# Mutating a nanobody against a Sphingomonas acylphosphatase

The target was an acylphosphatase from Sphingomonas.

Target sequence: MMVRETSGQIMRFVVAIKRGLRGQGVEATRAGQVPGVTLVGDANPDRVIVDATDEAVTELRRRFGAFMHVEPMIGHSTL

Starting nanobody, numbered sequentially: EVQLVESGGGLVQPGGSLRLSCTTSTSLSIFSIMGWYRQAPGKQRELVASIIGEDYAKYADSMKGRFTISRDNARNTVFLEMNNLTTEDTAVYYCNAKEVDDDDDERDYWGQGTQVTVSS

The two are predicted to dock like this:
């Protein structure tokens, strides 16, 4: 029996520029350029909240992970 | 171990152009910042250009408009295109890569340098 493919569950993440790289013109809002990533709420150039599917998070980390932190907000979102 | 190897230096006439290459032994994707520094005889090492990720390039003011940093992830290579060179650009040029981990700790890697000489 085949299990259905991952449905692309949307989860919430914090995306933040790594501390030593802030103020150098990189903007965390660029995370929204990745298909499947949606910026949530007010954003600043160093830190955004996003909703993303599993596939989008993988691409976000591949593209930006060397200079951005990408951390799940699972515990925060359940409140 | 991470190794950076510069190439493309040499002798060029004033007004000429050179393209420096820095090939890494690892994927460029692990580096937060890559850059080029230079040191002329009797002077301190100075930043020429840096790039964060694929798109965020910065240049020392004196290099603006003449130099271009870029990267080719498939070849694990960072480039410095230098145009309209003058004798003041004569120096050893060094490739630098910085890795910033998830704890914000930094590691720096340096190449051994490539000589650029601008002379008639």
């Amino acid at each position: 029996m085949m299990v259905r493919e991952t449905s692309g569950q949307i989860m919430r993440f914090v995306v933040a520029i790594k501390r030593g790289l802030r103020g150098q013109g990189v903007e965390a809002t660029r995370a929204g350029q990745v298909p499947g990533v949606t910026l949530v709420g007010d954003a600043n150039p160093d830190r955004v909240i996003v909703d993303a599917t599993d596939e989008a998070v993988t691409e976000l980390r591949r593209r930006f992970g060397a200079f951005m932190h990408v951390e799940p907000m699972i515990g925060h979102s359940t409140l | 171990e991470v190794q950076l190897v510069e190439s493309g230096g040499g002798l060029v006439q004033p007004g000429g152009s050179l393209r420096l290459s820095c090939t890494t032994s690892t994927s460029l994707s692990i580096f937060s910042i890559m850059g080029w520094y230079r040191q002329a005889p009797g002077k301190q090492r100075e930043l020429v250009a840096s790039i964060i990720g694929e798109d965020y390039a910065k240049y020392a003011d004196s290099m603006k408009g003449r130099f271009t940093i870029s990267r080719d992830n498939a070849r694990n290579t960072v480039f410095l295109e230098m145009n309209n060179l003058t004798t003041e650009d004569t120096a050893v040029y060094y490739c630098n890569a910085k890795e910033v981990d998830d704890d914000d700790d930094e590691r720096d890697y340096w190449g051994q340098g490539t000589q650029v000489t601008v002379s008639s």

All structures and binding outcomes described here were predicted by computation, and none was measured in an assay.

1. S29F and Y56F together left predicted binding about the same, so the starting nanobody remained the current lead. In CDR1, Phe29 reached target Arg63, where serine had only grazed target Ala66. In CDR2, Phe56 stayed against the target's Gly25 and Val26 but traded the tyrosine's hydrogen bond to Arg30 for contact with Gln24. Binder Glu54 gained a salt bridge to target Arg63, while binder Ser32 left target Leu21. Gains and losses may have cancelled.

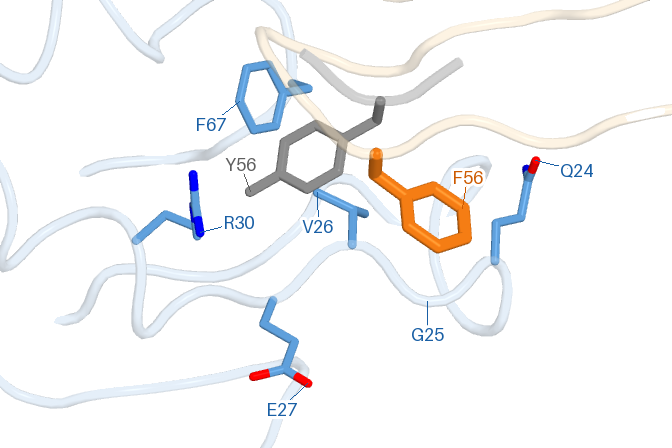
Y56F is shown near target Gly25, Val26 and Arg30, with the old side chain gray, the new one orange and target residues blue. Here and below, any dashes link polar atoms that lie close in one sampled model; only those that persist from model to model count as bonds in the text.

2. With Y56F, K98L and R107Y, the modelled interaction got stronger, and this variant became the current lead. Phe56 lay against target Gly25, Val26 and Arg30 without the hydrogen bond. In CDR3, Leu98 brushed target Leu21, and position 107 still made no lasting contact. Binder Glu54 and Asp55 formed salt bridges to target Arg62 and Arg63, respectively. Removing positive charge may have suited this arginine-rich surface, though no mutation could be credited individually.

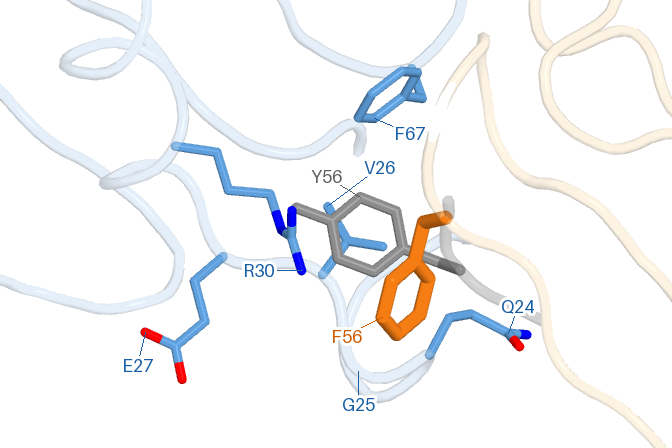
Y56F is shown beside target Gln24, Gly25, Val26 and Arg30.

3. L28I, F56Y and A57I made no appreciable difference to the prediction and were not kept. Positions 28 and 57 had no stable target contact before or after. Tyr56 restored the hydrogen bond to target Arg30, while binder Asp55 lost its salt bridge to target Arg63. The hydroxyl therefore seemed to offer no net advantage.

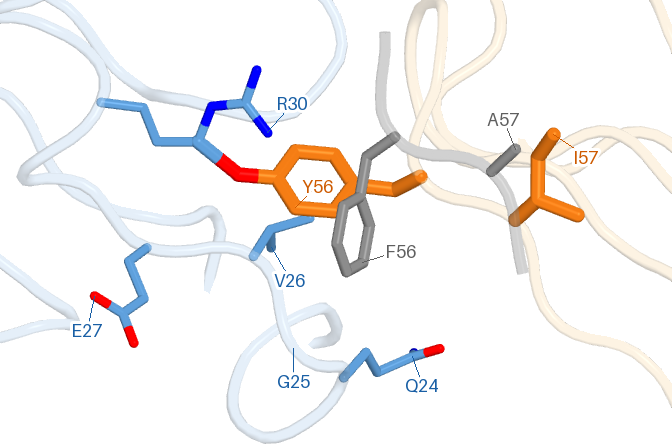
F56Y and A57I are shown with target Gly25, Val26 and Arg30.

4. I33K was predicted to bind more tightly and became the current lead. In CDR1, Ile33 had rested against target Leu21, whereas Lys33 hydrogen-bonded to target Gln24. As the only mutation, it accounted for the gain. Its long, flexible side chain probably helped by reaching a polar loop residue that isoleucine could not hydrogen-bond to.

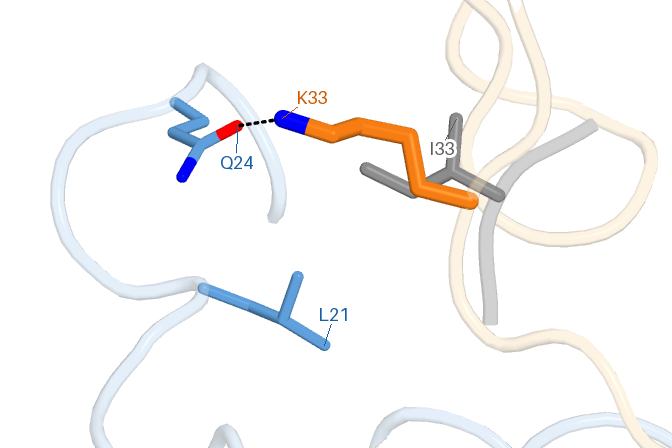
I33K is shown with target Leu21 and Gln24.

5. The variant carrying V100P and D104Q was far less likely to bind, by the model, and was discarded. It could not be placed reliably on the target, so only the old CDR3 contacts offered clues. Val100 had touched target Lys18 and Leu21 and made a backbone hydrogen bond to Lys18. Asp104 had formed a salt bridge with target Arg19 and hydrogen bonds to its backbone and to target His69. Proline lacks a backbone NH and glutamine lacks charge, so either could have been responsible.

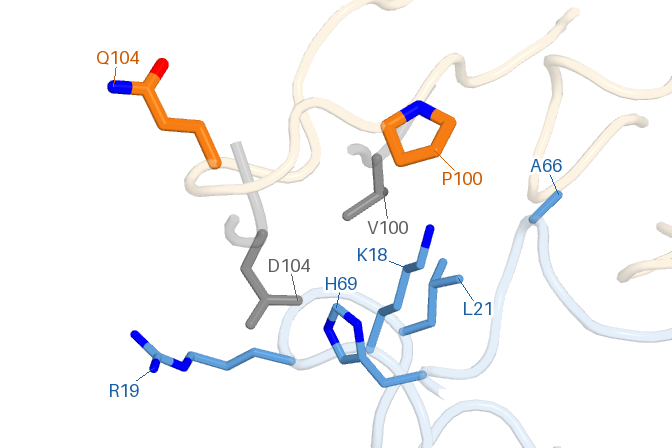
V100P and D104Q are shown with target Lys18, Arg19, Leu21 and His69.

6. D104L alone was predicted to destabilize the complex severely, and the current lead stood. Leu104 still lay against target Arg19, but the salt bridge and the hydrogen bonds to the Arg19 backbone and target His69 vanished. Leucine is close to aspartate in size and branching, which suggested that the carboxylate mattered more than filling the space.

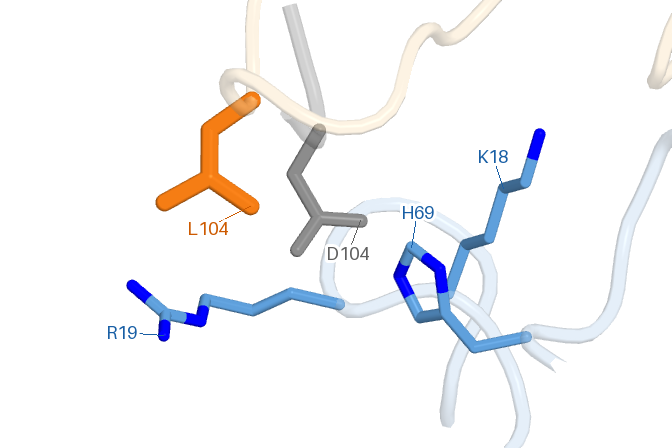
D104L is shown with target Lys18, Arg19 and His69.

7. D101E with E106W came out far behind in the prediction and was dropped. Position 101 stayed marginal to the interface, and Trp106 settled against target Gly20, which glutamate had only skimmed. Binder Asp103 took over Asp104's backbone hydrogen bond and close contact with target Arg19 and gained a salt bridge to it, while binder Val100 left target Leu21. CDR3 had apparently shifted into a poorer arrangement.

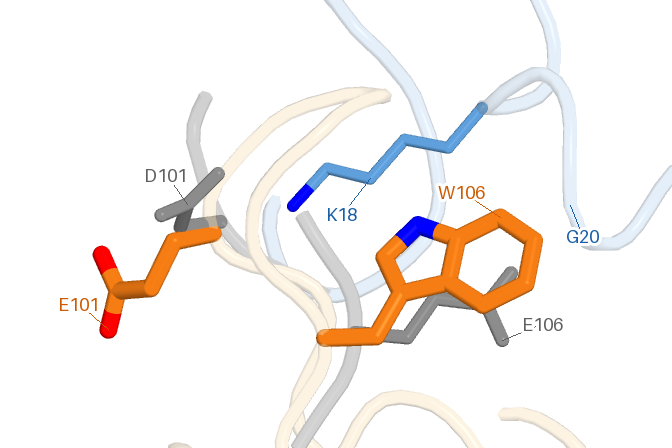
E106W and D101E are shown with target Lys18 and Gly20.

8. S32Q and F56Y made the modelled interaction much weaker and were not retained. Gln32 kept contact with target Leu21 and Phe67 but lost the serine's hydrogen bond to the backbone of target Ala66. Tyr56 hydrogen-bonded to target Arg30 and left target Phe67, and binder Asp55 again lost its salt bridge. Since F56Y had been tolerated in variant 3, the longer side chain at 32 was the likelier cause.

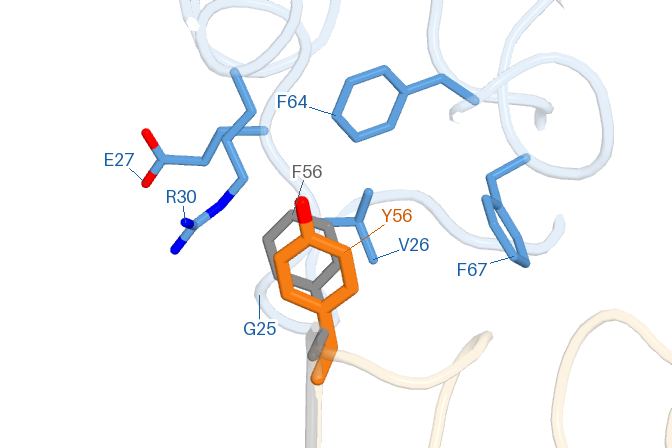
F56Y is shown with target Val26, Arg30 and Phe67.

9. Combining I52V, L98N and D102Y gave a variant predicted to bind far more weakly, leaving the current lead in place. Val52 in CDR2 retained the isoleucine's contacts with target Val26 and Phe67, and Asn98, like leucine, just brushed target Leu21. Tyr102 exchanged the aspartate's salt bridge to target Lys18 for a hydrogen bond to target Glu71. The lost charge pair was a plausible cause, as was reduced hydrophobic surface at 52 and 98.

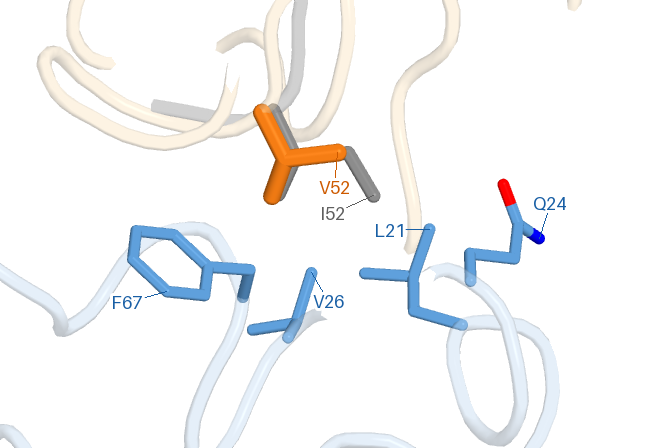
I52V is shown with target Leu21, Val26 and Phe67.

10. D55Y and V100L came out behind in the prediction and were set aside. Tyr55 leaned against target Phe64 in place of the salt bridge to target Arg63. Leu100 preserved the valine's contacts, including the backbone hydrogen bond to target Lys18. Binder Lys33 and Ile52 moved onto target Leu21 as Ser32 left it. The aromatic contact may not have repaid the loss of an acid near the target's arginines.

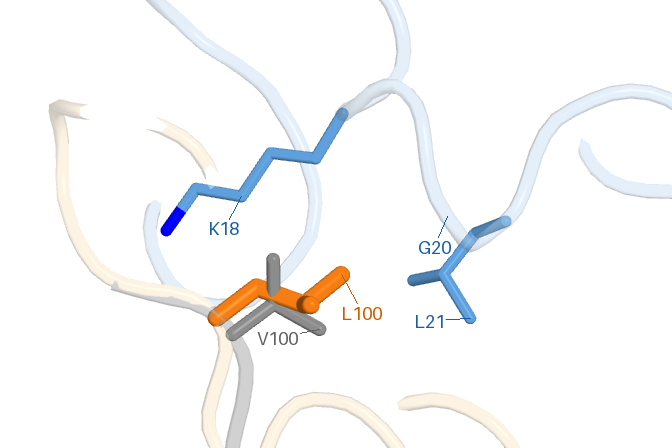
V100L is shown with target Lys18, Gly20 and Leu21.

11. S32T, I52H and D55E left the nanobody much less likely to bind, by the model, and none was carried forward. No trustworthy binding position emerged. Threonine's extra methyl might have crowded the hydrogen bond to target Ala66, and histidine might have been too polar for target Val26 and Phe67. Glu55 kept the charge but altered its reach. These effects could not be separated.

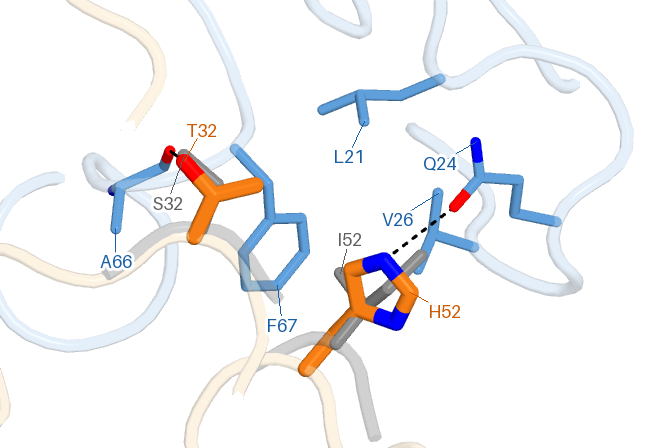
S32T and I52H are shown with target Leu21, Val26, Ala66 and Phe67.

12. For G53I with F56Y, the modelled interaction got far weaker, and the current lead was unchanged. Ile53 pressed against target Arg30 and Phe67, where glycine had made only faint contact with Phe67. Tyr56 left the target's Val26, Arg30 and Phe67 for Gly25 and Gln24, hydrogen-bonding to the Gln24 backbone. Binder Asp55 gained a salt bridge to target Arg30. The added bulk at 53 had probably displaced the aromatic ring.

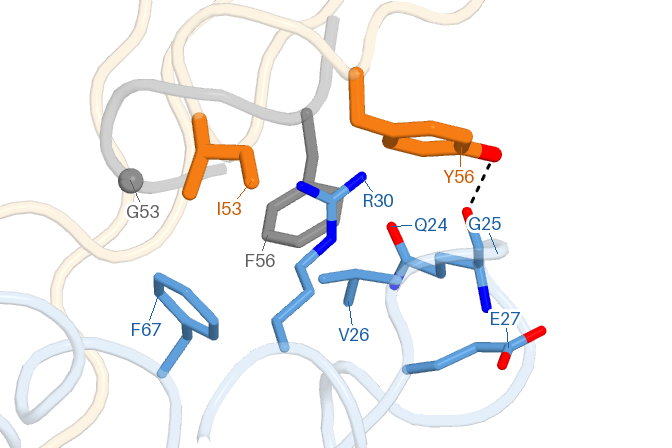
F56Y and G53I are shown with target Gln24, Gly25, Arg30 and Phe67.

13. S29L, S32E and E106D were predicted to destabilize the complex greatly and were discarded. The model found no dependable arrangement for the pair. Ser29 and Glu106 had been peripheral, whereas Ser32 had hydrogen-bonded to target Ala66 beside target Leu21 and Phe67. A larger, charged side chain in that hydrophobic setting was the most plausible problem.

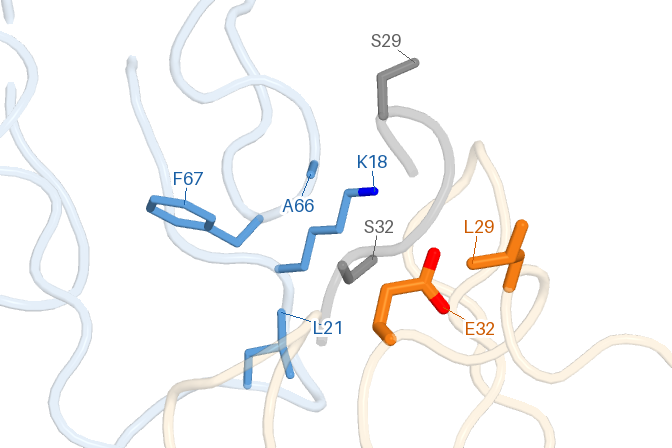
S32E and S29L are shown with target Leu21, Ala66 and Phe67.

14. D55M, F56S and D101P fell far behind the current lead in the prediction and were dropped. Met55 lost the salt bridge to target Arg63 and only grazed target Arg30. Ser56 hydrogen-bonded to the target backbone at Gln24 and Gly25 but gave up the ring's contacts with Val26, Arg30 and Phe67. Pro101 remained peripheral, yet binder Val100 lost target Leu21 and binder Asp104 lost its hydrogen bond to the target Arg19 backbone. Both CDR2 and CDR3 thus appeared less well seated.

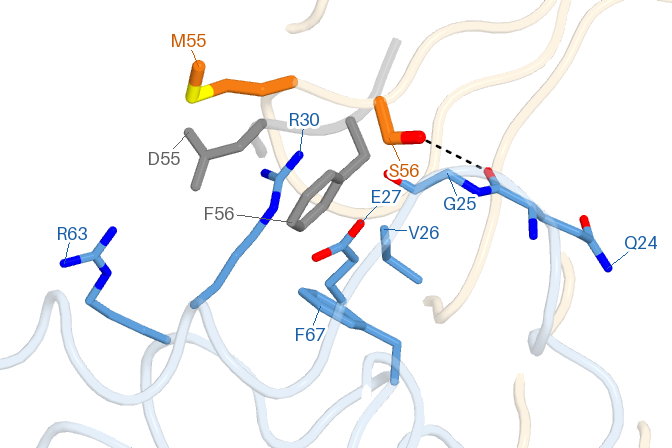
F56S and D55M are shown with target Gln24, Gly25, Arg30 and Arg63.

15. S29M with E99L was predicted to stabilize the complex, and this variant became the current lead. Met29 lightly touched target Arg62 as well as target Ala66, which serine had already brushed. Position 99 in CDR3 had no persistent target contact with either side chain. The contacts did not explain the gain or show which mutation supplied it.

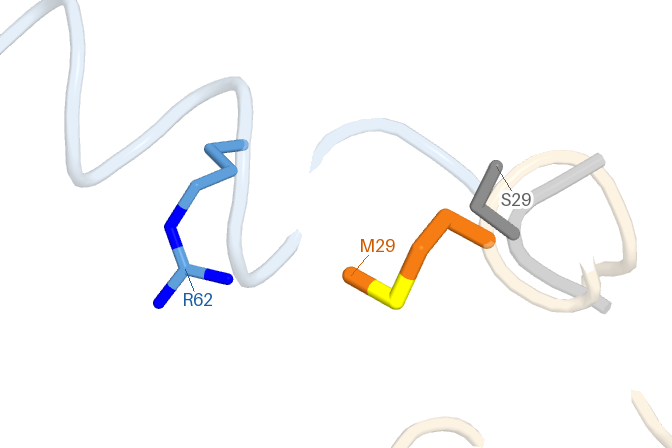
S29M is shown with target Arg62.

16. D101G and D104H gave a variant predicted to bind more weakly, and it was not kept. Gly101 was as marginal as the aspartate had been. His104 only skimmed target Arg19 and His69, losing the salt bridge and hydrogen bonds, although binder Asp55 gained a salt bridge to target Arg30. The result agreed with variant 6 in suggesting that position 104 needed its carboxylate.

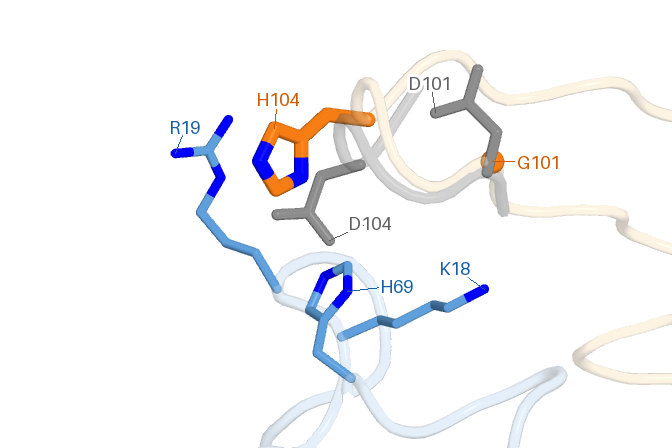
D104H and D101G are shown with target Lys18, Arg19 and His69.

17. With L98F and D102F, the modelled interaction got weaker, so neither was adopted. Phe98 made fuller contact with target Leu21 than leucine had. Phe102, however, lost the salt bridge to target Lys18 and merely brushed target His69. As in variant 9, an aromatic ring seemed a poor substitute for this aspartate, though neither variant changed it alone.

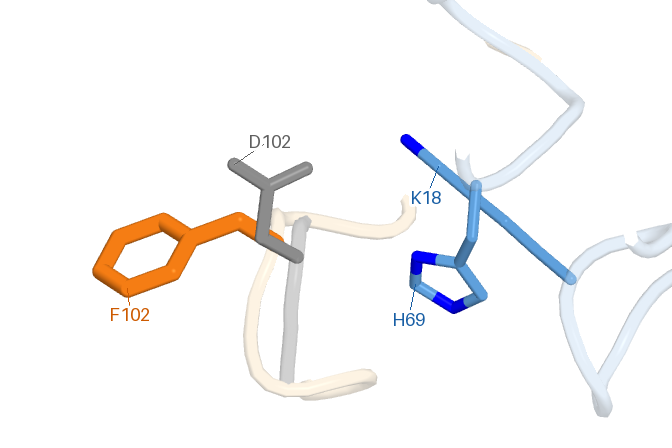
D102F is shown with target Lys18 and His69.

The best design overall was variant 15, carrying S29M, I33K, Y56F, K98L, E99L and R107Y. It came out far ahead of the starting nanobody in the prediction, with moderate confidence in the modelled interface.

Final sequence: EVQLVESGGGLVQPGGSLRLSCTTSTSLMIFSKMGWYRQAPGKQRELVASIIGEDFAKYADSMKGRFTISRDNARNTVFLEMNNLTTEDTAVYYCNALLVDDDDDEYDYWGQGTQVTVSS

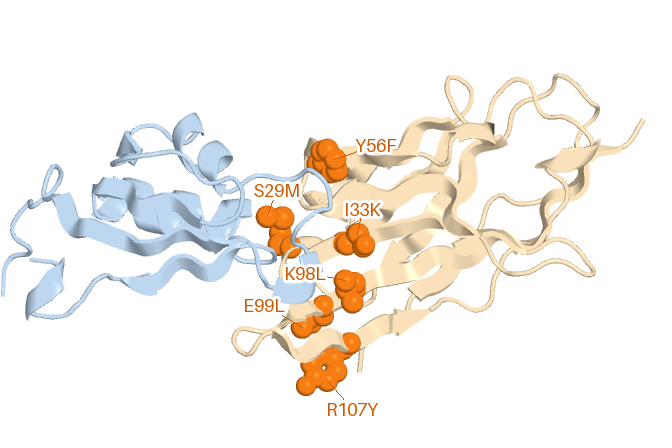
The whole final complex is shown with the target pale blue, the nanobody pale orange and the side chains that differ from the start as orange spheres.

Against this target, the predictions favored acidic CDR3 side chains facing the basic residues: Asp104 for target Arg19 and His69 and, less certainly, Asp102 for target Lys18. Val100 added a backbone hydrogen bond to target Lys18 and contact with target Leu21. In CDR1, they favored a small Ser32 bonded to the target Ala66 backbone and Lys33 reaching target Gln24. In CDR2, they favored hydrophobic Ile52 against target Val26 and Phe67, and an aromatic ring at 56, which finally lay against target Gln24 and Gly25. Asp55 also seemed worth keeping, although its salt bridges came and went.

The clearest change to avoid was removing the carboxylate at 104. Variants with larger side chains at 32 or 53, proline at 100 or 101, or an aromatic residue at 102 also fared worse in the model, although each carried other mutations as well.